# A nanobody at the helical face of a zinc ribbon protein

The target is a zinc ribbon domain-containing protein from Gammaproteobacteria, possibly a single domain of it.

Target sequence: MERCPCCNARLRERIVCARCQADLSVLIHSAQAAEAWLSIAMDYLATGELEQSITALEFSLALNKTQLAFVFRDFMIEQQTQKILNLLAEKQVLAAKQILYAMRGLFAYSAGLQKLNTFNDYLLLNPQP

Starting nanobody: QVQLQESGGGVVGPGGSLRLACAFSGRIDDIFALAWFRQTPGEERDFVAAIPADSSKTSYGDFVEGRFTITRDNAKNTVNLQMNFLKPEDTADYYCAAYVKRGGGSPYLYWGQGTQVTVSS

Predicted starting complex, target first:
């Protein structure tokens, strides 16, 4: 990587950008910080803040990969998959897409979400009574 | 490009109080959350506190035990750490950090240069 993805400065083989001080190697491994972010992710999900929940989960996993974080991720995928299926059964294709868009960071962990996203995009392009 | 500047460190006696501040600037709309970490020489950085951009949920490291409070002032672009009932074990360099995510991109962590807190026995 020749340029910082955050500020486009030349890295000159640094892993911390000299201009903006972004740490490009990975977030520092911190079990306590990861636990804090997982708790925040759970609270966001409980209040219906789906995209904020997923972002907090991503920070948690980047800081430390834990069994509890994986269980929470899989719970969220299952819960939101059922919500998407219910919306599609009610022909609410745009509402389903909003959830699928928020879930995009988790597509790698769910073939079901990937298939639903493809099907939902087909319905958006091919509206039928 | 997020810039962070800490201030407010110093020397205090046991049981005393200090208030740390971190001014943040640059692409602040990309900041998901702000945090404080601390580090003693030869050790890994310990998590102290975090506050998301909406200030709806704060979190603290276990050693804080209710003694510290993180707050955020978006009008002044500052995050603060009120530290009460300080112990000699709280002696460390304190670092402000910014959790940044740009759209669908990778998460990043920006660091300030740190401010020293010394609790003399």
């Amino acid at each position: 990587m020749e340029r910082c993805p955050c500020c486009n400065a030349r890295l000159r083989e640094r892993i911390v950008c000299a201009r903006c001080q972004a740490d490009l190697s990975v977030l520092i491994h911190s079990a306590q910080a990861a636990e804090a972010w997982l708790s925040i992710a759970m609270d966001y999900l409980a209040t219906g803040e789906l995209e904020q929940s997923i972002t907090a989960l991503e920070f948690s996993l980047a800081l430390n990969k834990t069994q509890l974080a994986f269980v929470f991720r899989d719970f969220m995928i299952e819960q939101q998959t059922q919500k998407i299926l219910n919306l599609l059964a009610e022909k609410q294709v745009l509402a389903a897409k909003q959830i699928l868009y928020a879930m995009r960071g988790l597509f790698a962990y769910s073939a079901g979400l990937q298939k639903l996203n493809t099907f939902n995009d087909y319905l958006l392009l091919n509206p039928q009574p | 490009q997020v810039q962070l500047q800490e201030s407010g460190g110093g020397v205090v006696g046991p049981g005393g109080s200090l208030r740390l501040a971190c001014a943040f600037s640059g692409r602040i709309d990309d900041i998901f959350a702000l945090a404080w970490f601390r580090q003693t020489p030869g050790e890994e950085r310990d998590f102290v506190a975090a506050i998301p951009a909406d200030s709806s949920k704060t979190s603290y490291g276990d050693f804080v035990e209710g003694r510290f409070t993180i707050t955020r002032d978006n009008a002044k672009n500052t995050v603060n750490l009120q530290m009460n009932f300080l112990k000699p074990e709280d002696t460390a360099d304190y670092y402000c950090a910014a959790y940044v995510k740009r759209g669908g991109g990778s998460p990043y962590l920006y660091w300030g240069q740190g401010t020293q807190v010394t609790v003399s026995s």

The site is mostly helical. It combines the target's aromatic Trp37, Tyr44 and Phe59 with aliphatic residues such as Leu27 and Ile40 and the acids Asp43, Glu49 and Glu58. The nanobody meets it with all three complementarity-determining loops (CDRs) and part of its framework. Every structure and binding effect described here is computed, not measured. Each design makes substitutions in the running best, initially the starting nanobody.

## Target Trp37 and the CDR2 edge

The first design, p.Ala33Gly, ranks higher than the start and becomes the running best. In CDR1, Ala33 rests against target Trp37, whereas glycine only grazes it. Binder Ala50 now reaches that ring, while binder Arg102 loses a hydrogen bond to the backbone of target Pro5. Removing a methyl group may let the large indole settle closer to CDR2.

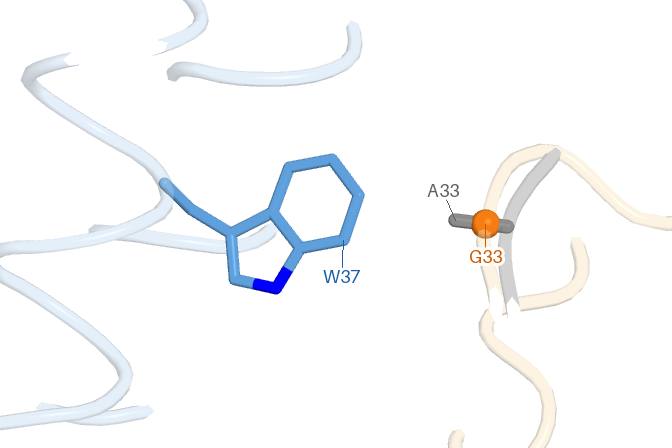
The substitution p.Ala33Gly beside target Trp37, with the old side chain gray, the new orange and target residues blue. Dashes in these pictures mark polar contacts in a single prediction; only those that persist from model to model count as bonds in the text.

For p.Lys57Arg + p.Tyr108Glu + p.Leu109Ala, the predicted effect is positive, and all three are carried forward. In CDR2, Lys57 hydrogen-bonds to target Ser39 and forms a salt bridge with Asp43. The longer arginine instead lies against target Tyr44, hydrogen-bonds to Thr47 and pairs with Glu49. In CDR3, position 108 gives up its packing against target Pro5, Cys6 and Leu24, while Ala109 meets target Val26. Arginine's flat, charged end suits an aromatic and acidic patch, but the gain cannot be assigned to one substitution.

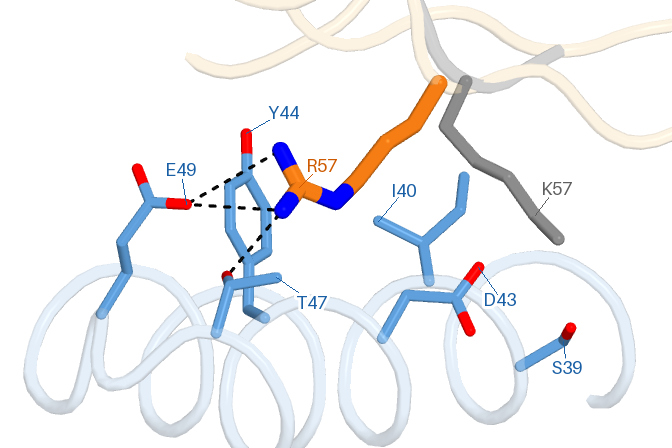
Binder p.Lys57Arg among target Ser39, Asp43, Tyr44, Thr47 and Glu49.

With p.Pro52Ala, the rank is about the same, so the running best stays. In CDR2, Pro52 sits against target Ile40 and Tyr44, whereas alanine only brushes Trp37 and Tyr44. New contacts elsewhere, including binder Arg57 with target Ile40, may offset the loss.

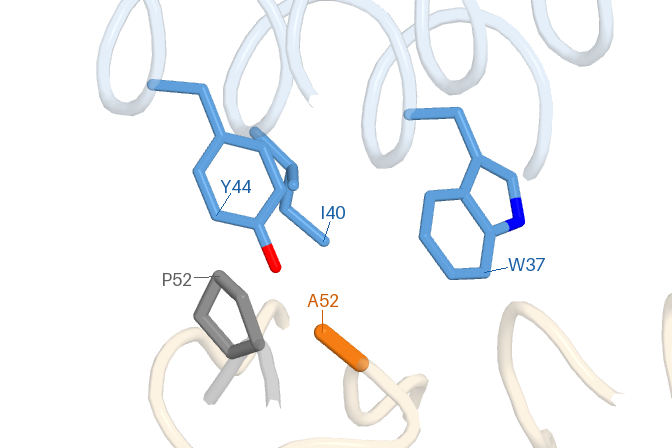
Binder p.Pro52Ala beside target Trp37, Ile40 and Tyr44.

## Around target Phe59 and Tyr44

The design p.Ser55Asn + p.Val100Trp + p.Pro107Ser ranks far lower and is dropped. In CDR2, position 55 loses target Tyr44. In CDR3, Trp100 has as little contact with target Phe59 as valine does, and Ser107 keeps that ring but loses target Ala62. The nanobody shifts, and its Lys101 leaves target Phe59. Poorer coverage of both aromatic residues is a plausible cause.

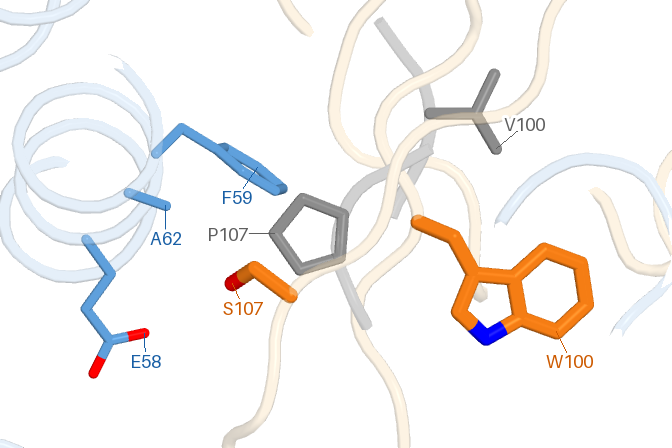
Binder p.Pro107Ser and p.Val100Trp near target Glu58, Phe59 and Ala62.

With p.Phe32Leu + p.Pro52Ile + p.Arg57His, the nanobody is far less likely to bind, by the model, and none of these is kept. In the running best, its Phe32 lies between target Trp37 and Phe59, while its Pro52 and Arg57 both touch target Tyr44. The variant cannot be placed reliably, so disruption of these contacts is only an inference.

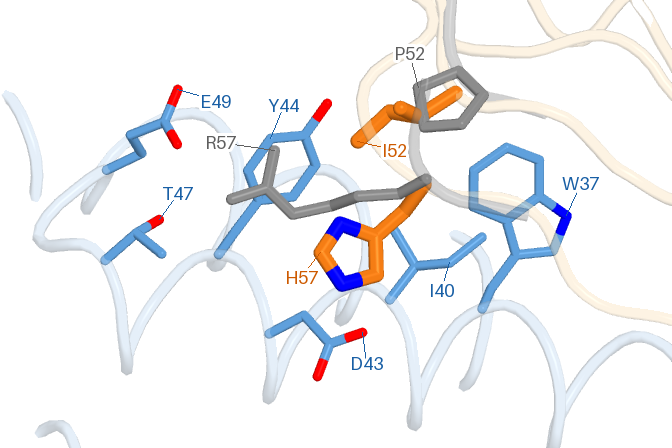
Binder p.Arg57His and p.Pro52Ile, laid onto the earlier design's pose, near target Ile40, Tyr44, Thr47 and Glu49.

The single substitution p.Pro107Leu ranks better and gives the new running best. At this CDR3 position, proline touches target Phe59 and Ala62, whereas leucine lies against Glu58 and Phe59. Binder Ala109 also gains target Leu27. A longer, more flexible hydrophobic side chain probably fits this helix surface better, although freeing the loop's backbone may also contribute.

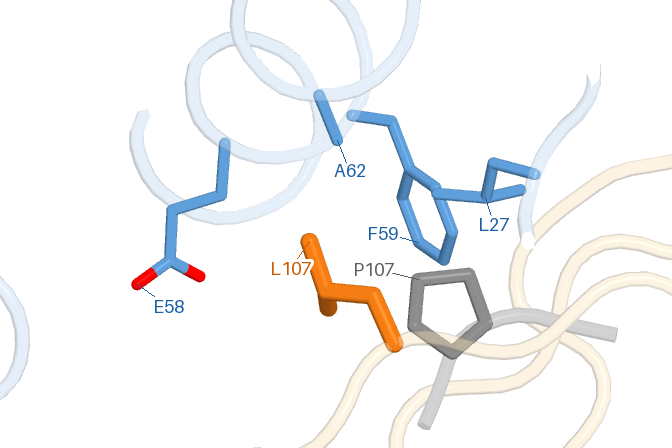
Binder p.Pro107Leu with target Leu27, Glu58, Phe59 and Ala62.

The predicted effect of p.Gly33Ala + p.Arg57Tyr + p.Lys101Ile is strongly negative, and the set is discarded. No dependable arrangement of the complex emerges. The substitutions remove the positive charges that pair binder Arg57 with target Glu49 and binder Lys101 with target Glu58. That loss seems a likelier cause than Ala33, which the starting nanobody accommodates.

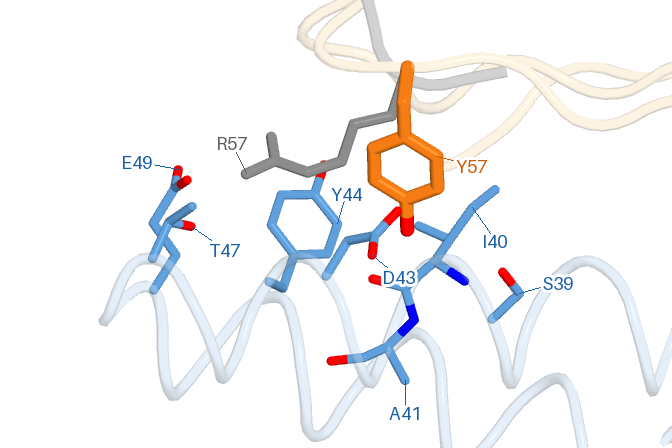
Binder p.Arg57Tyr, overlaid on the earlier design's pose, among target Asp43, Tyr44, Thr47 and Glu49.

The combination p.Ala53Leu + p.Arg57Lys + p.Ala109Ile ranks about level with the running best and does not replace it. Binder position 53 makes no lasting contact before or after. Binder Lys57 keeps target Tyr44 and Thr47 and touches Asp43, but lacks the salt bridge to Glu49. Binder Ile109 loses target Leu27. As the nanobody shifts, its Asp54 and Ser55 gain hydrogen bonds to target Gln52 and Tyr44, respectively, which may compensate.

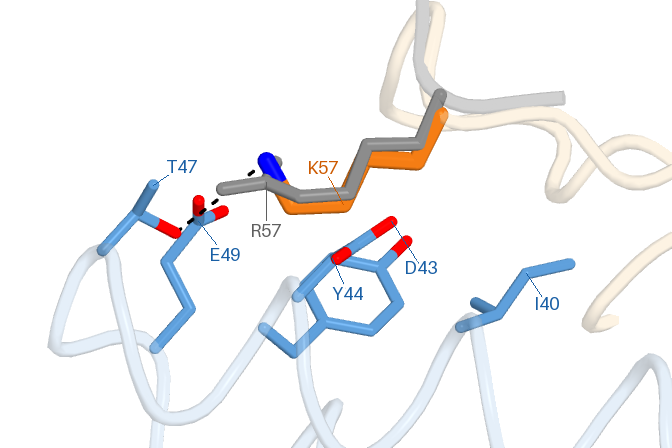
Binder p.Arg57Lys beside target Asp43, Tyr44, Thr47 and Glu49.

## CDR1 and CDR2 across the helices

Alone, p.Phe32Leu ranks far worse and is not retained. In CDR1, Phe32 spans target Trp37, Gln52, Thr55, Ala56 and Phe59, of which leucine keeps only Phe59. The nanobody moves, and its Lys101 no longer rests against target Thr55 and Phe59. Hydrophobicity alone appears insufficient where a broad, flat ring bridges the helices. This substitution could also account for much of the earlier fall when it comes with p.Pro52Ile + p.Arg57His.

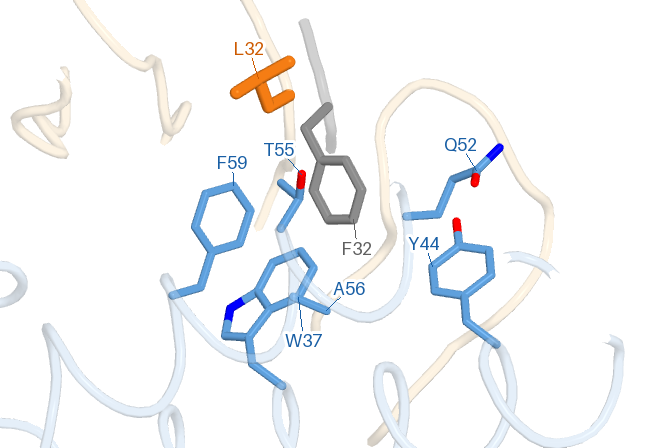
Binder p.Phe32Leu among target Trp37, Gln52, Thr55, Ala56 and Phe59.

Next, p.Gly33Pro + p.Pro52Arg + p.Ser59Asp ranks far lower, leaving the running best unchanged. Beforehand, binder Gly33 skims target Trp37, binder Pro52 contacts target Trp37, Ile40 and Tyr44, and binder Ser59 meets target Ala36 and Ile40. The variant's placement is uncertain. Charges may be costly to bury on this largely nonpolar surface, and proline may distort CDR1.

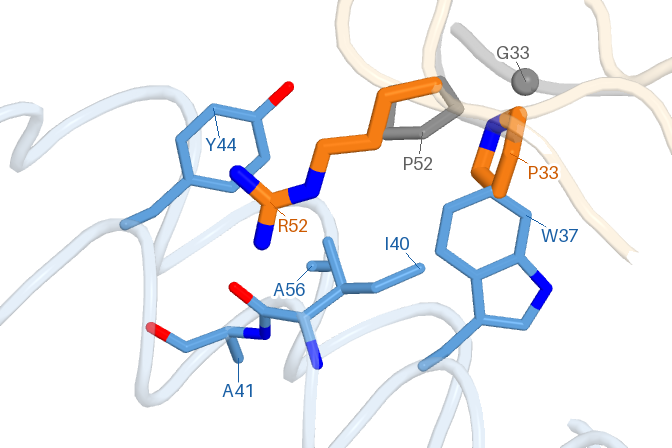
Binder p.Pro52Arg and p.Gly33Pro, superimposed on the earlier design's pose, near target Trp37, Ile40 and Tyr44.

By the model, p.Leu34Trp + p.Asp54Leu + p.Arg57Gln is much less likely to bind, and it is set aside. Binder position 34 stays at the fringe of target Trp37 despite its added bulk. Binder Leu54 cannot make aspartate's hydrogen bond to target Tyr44, and binder Gln57 trades arginine's interactions for faint contact with target Ile40 and Asp43. The nanobody changes position, plausibly because CDR2 has lost its polar anchors.

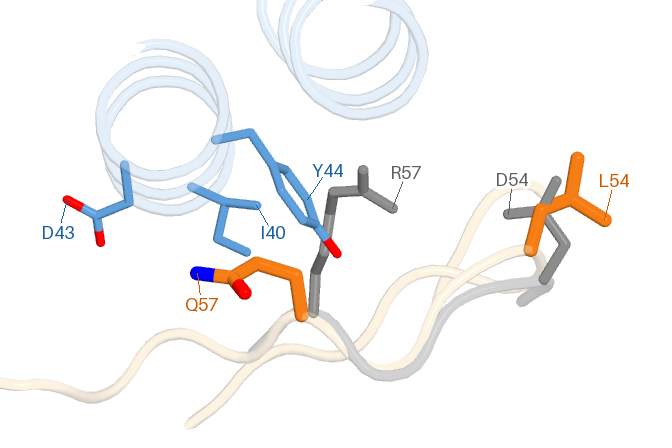
Binder p.Arg57Gln and p.Asp54Leu near target Ile40, Asp43 and Tyr44, with the old binder laid onto the new pose.

## The aromatic center and target Leu27

For p.Ala50Lys + p.Arg57Lys + p.Tyr99Asp, the predicted effect is strongly negative, and nothing carries forward. In CDR3, Tyr99 lies among target Leu27, Trp37, Phe59 and Leu63, and binder Ala50 adjoins target Trp37. The model finds no convincing fit for the variant. Charges in this hydrophobic cluster are a more probable cause than binder Lys57, which other designs tolerate.

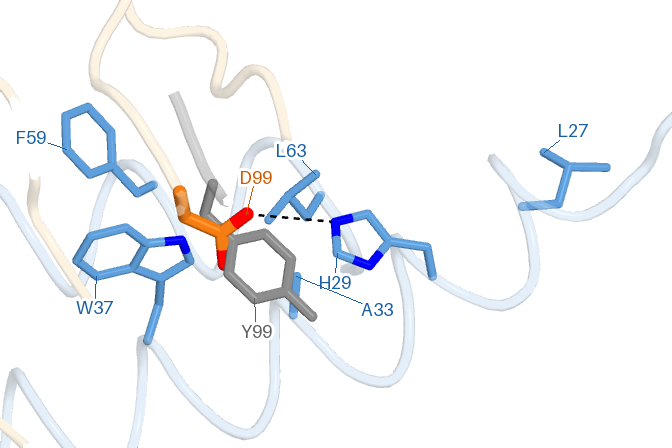
Binder p.Tyr99Asp with target Leu27, Trp37, Phe59 and Leu63.

The design p.Leu34Thr + p.Ile51Pro + p.Tyr99His ranks far worse and is rejected. Its contacts cannot be read with confidence. Binder Leu34 and Ile51 have only marginal contact with target Trp37, so replacing them may disturb the nanobody's own fold. Histidine, smaller and more polar than tyrosine, may also fill the hydrophobic cluster poorly.

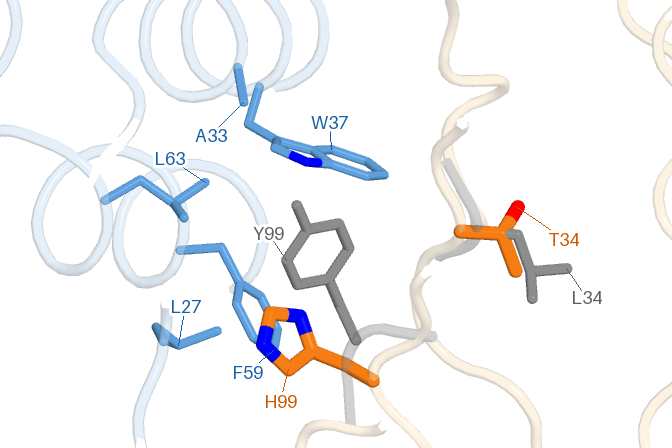
Binder p.Tyr99His and p.Leu34Thr, placed on the earlier design's pose, beside target Leu27, Trp37, Phe59 and Leu63.

With p.Phe32Pro, the nanobody ranks far lower, so phenylalanine stays. Of the ring's contacts across the helices, proline retains only target Phe59. The binder shifts, with its Ser55 leaving target Tyr44 and its Tyr99 leaving target Leu27. As with leucine, the losses spread, suggesting that binder Phe32 helps position the whole interface.

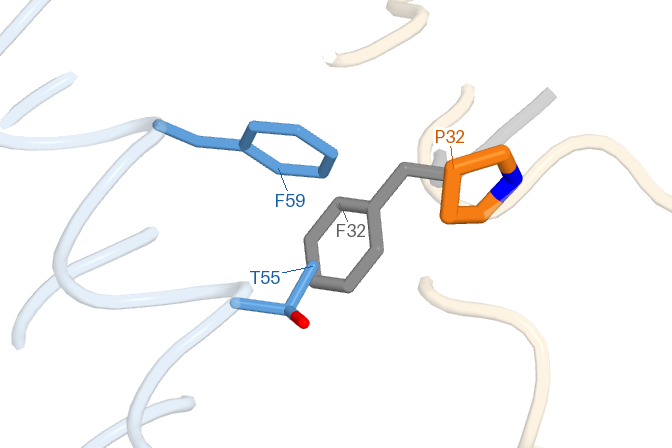
Binder p.Phe32Pro near target Thr55 and Phe59, with the old binder overlaid on the new pose.

Introducing p.Gly33Trp + p.Ala50Gly + p.Tyr99Ile makes binding far less likely, by the model, and the running best stands. All three original residues border target Trp37, and no trustworthy structure shows their replacements. Tryptophan may crowd a spot where glycine outranks even alanine, while the other substitutions remove a methyl group and a ring that contact the target.

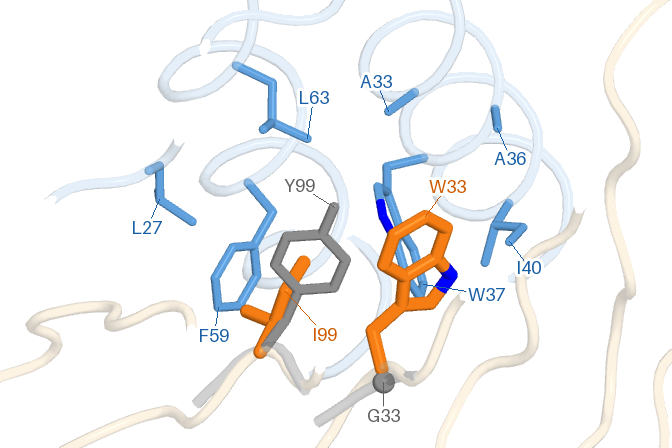
Binder p.Tyr99Ile and p.Gly33Trp, laid onto the earlier design's pose, among target Leu27, Trp37, Ile40 and Phe59.

On its own, p.Ala109Pro ranks far worse and is not kept. In CDR3, Ala109 touches target Leu27, whereas proline has no stable partner. The nanobody shifts, separating its Tyr99, Leu107 and Trp111 from target Leu27, Glu58 and Ile28, respectively. The design containing Ile109 loses target Leu27 too without falling in rank, so proline's backbone constraint may matter more than that contact.

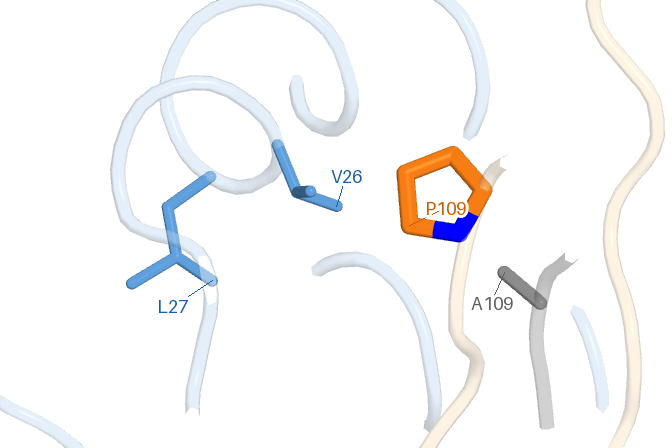
Binder p.Ala109Pro beside target Val26 and Leu27.

## The interface as a whole

The overall best design carries p.Ala33Gly + p.Lys57Arg + p.Pro107Leu + p.Tyr108Glu + p.Leu109Ala. It ranks far higher than the start, and its interface is predicted with confidence.

Its sequence: QVQLQESGGGVVGPGGSLRLACAFSGRIDDIFGLAWFRQTPGEERDFVAAIPADSSRTSYGDFVEGRFTITRDNAKNTVNLQMNFLKPEDTADYYCAAYVKRGGGSLEAYWGQGTQVTVSS

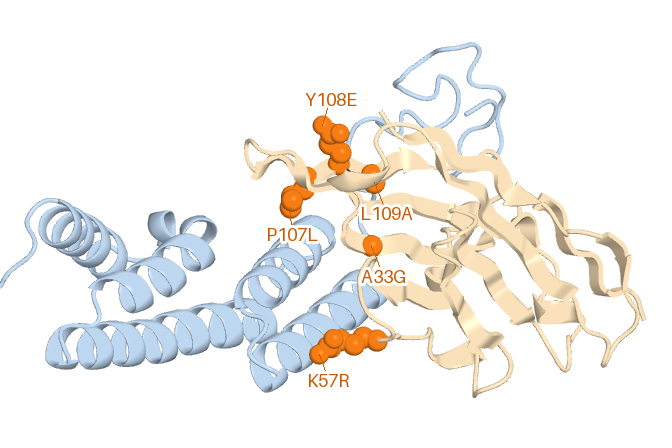
The whole final complex, with the target pale blue, the binder pale orange and side chains that differ from the start as orange spheres.

The predictions favor a binder with an aromatic center: Phe32 bridging target Trp37 and Phe59, and Tyr99 joining those rings to target Leu27 and Leu63. Single substitutions support the role of Phe32, whereas Tyr99 changes only in combinations. Nearby, they favor glycine at binder position 33 and leucine at 107. Framework Phe37, Phe47 and Trp111 extend the nonpolar contact.

At the edges, the favored design pairs its Arg57 and Lys101 with target Glu49 and Glu58, and its Asp54 hydrogen-bonds to target Tyr44. The evidence for these comes from grouped substitutions, and lysine at 57 is tolerated in one such group.

The predictions argue most directly against replacing the ring at binder position 32 with a smaller aliphatic side chain, and against proline at 109. More tentatively, they disfavor bulk at 33, charges facing the hydrophobic center, and loss of the positive residues that meet the target's acids.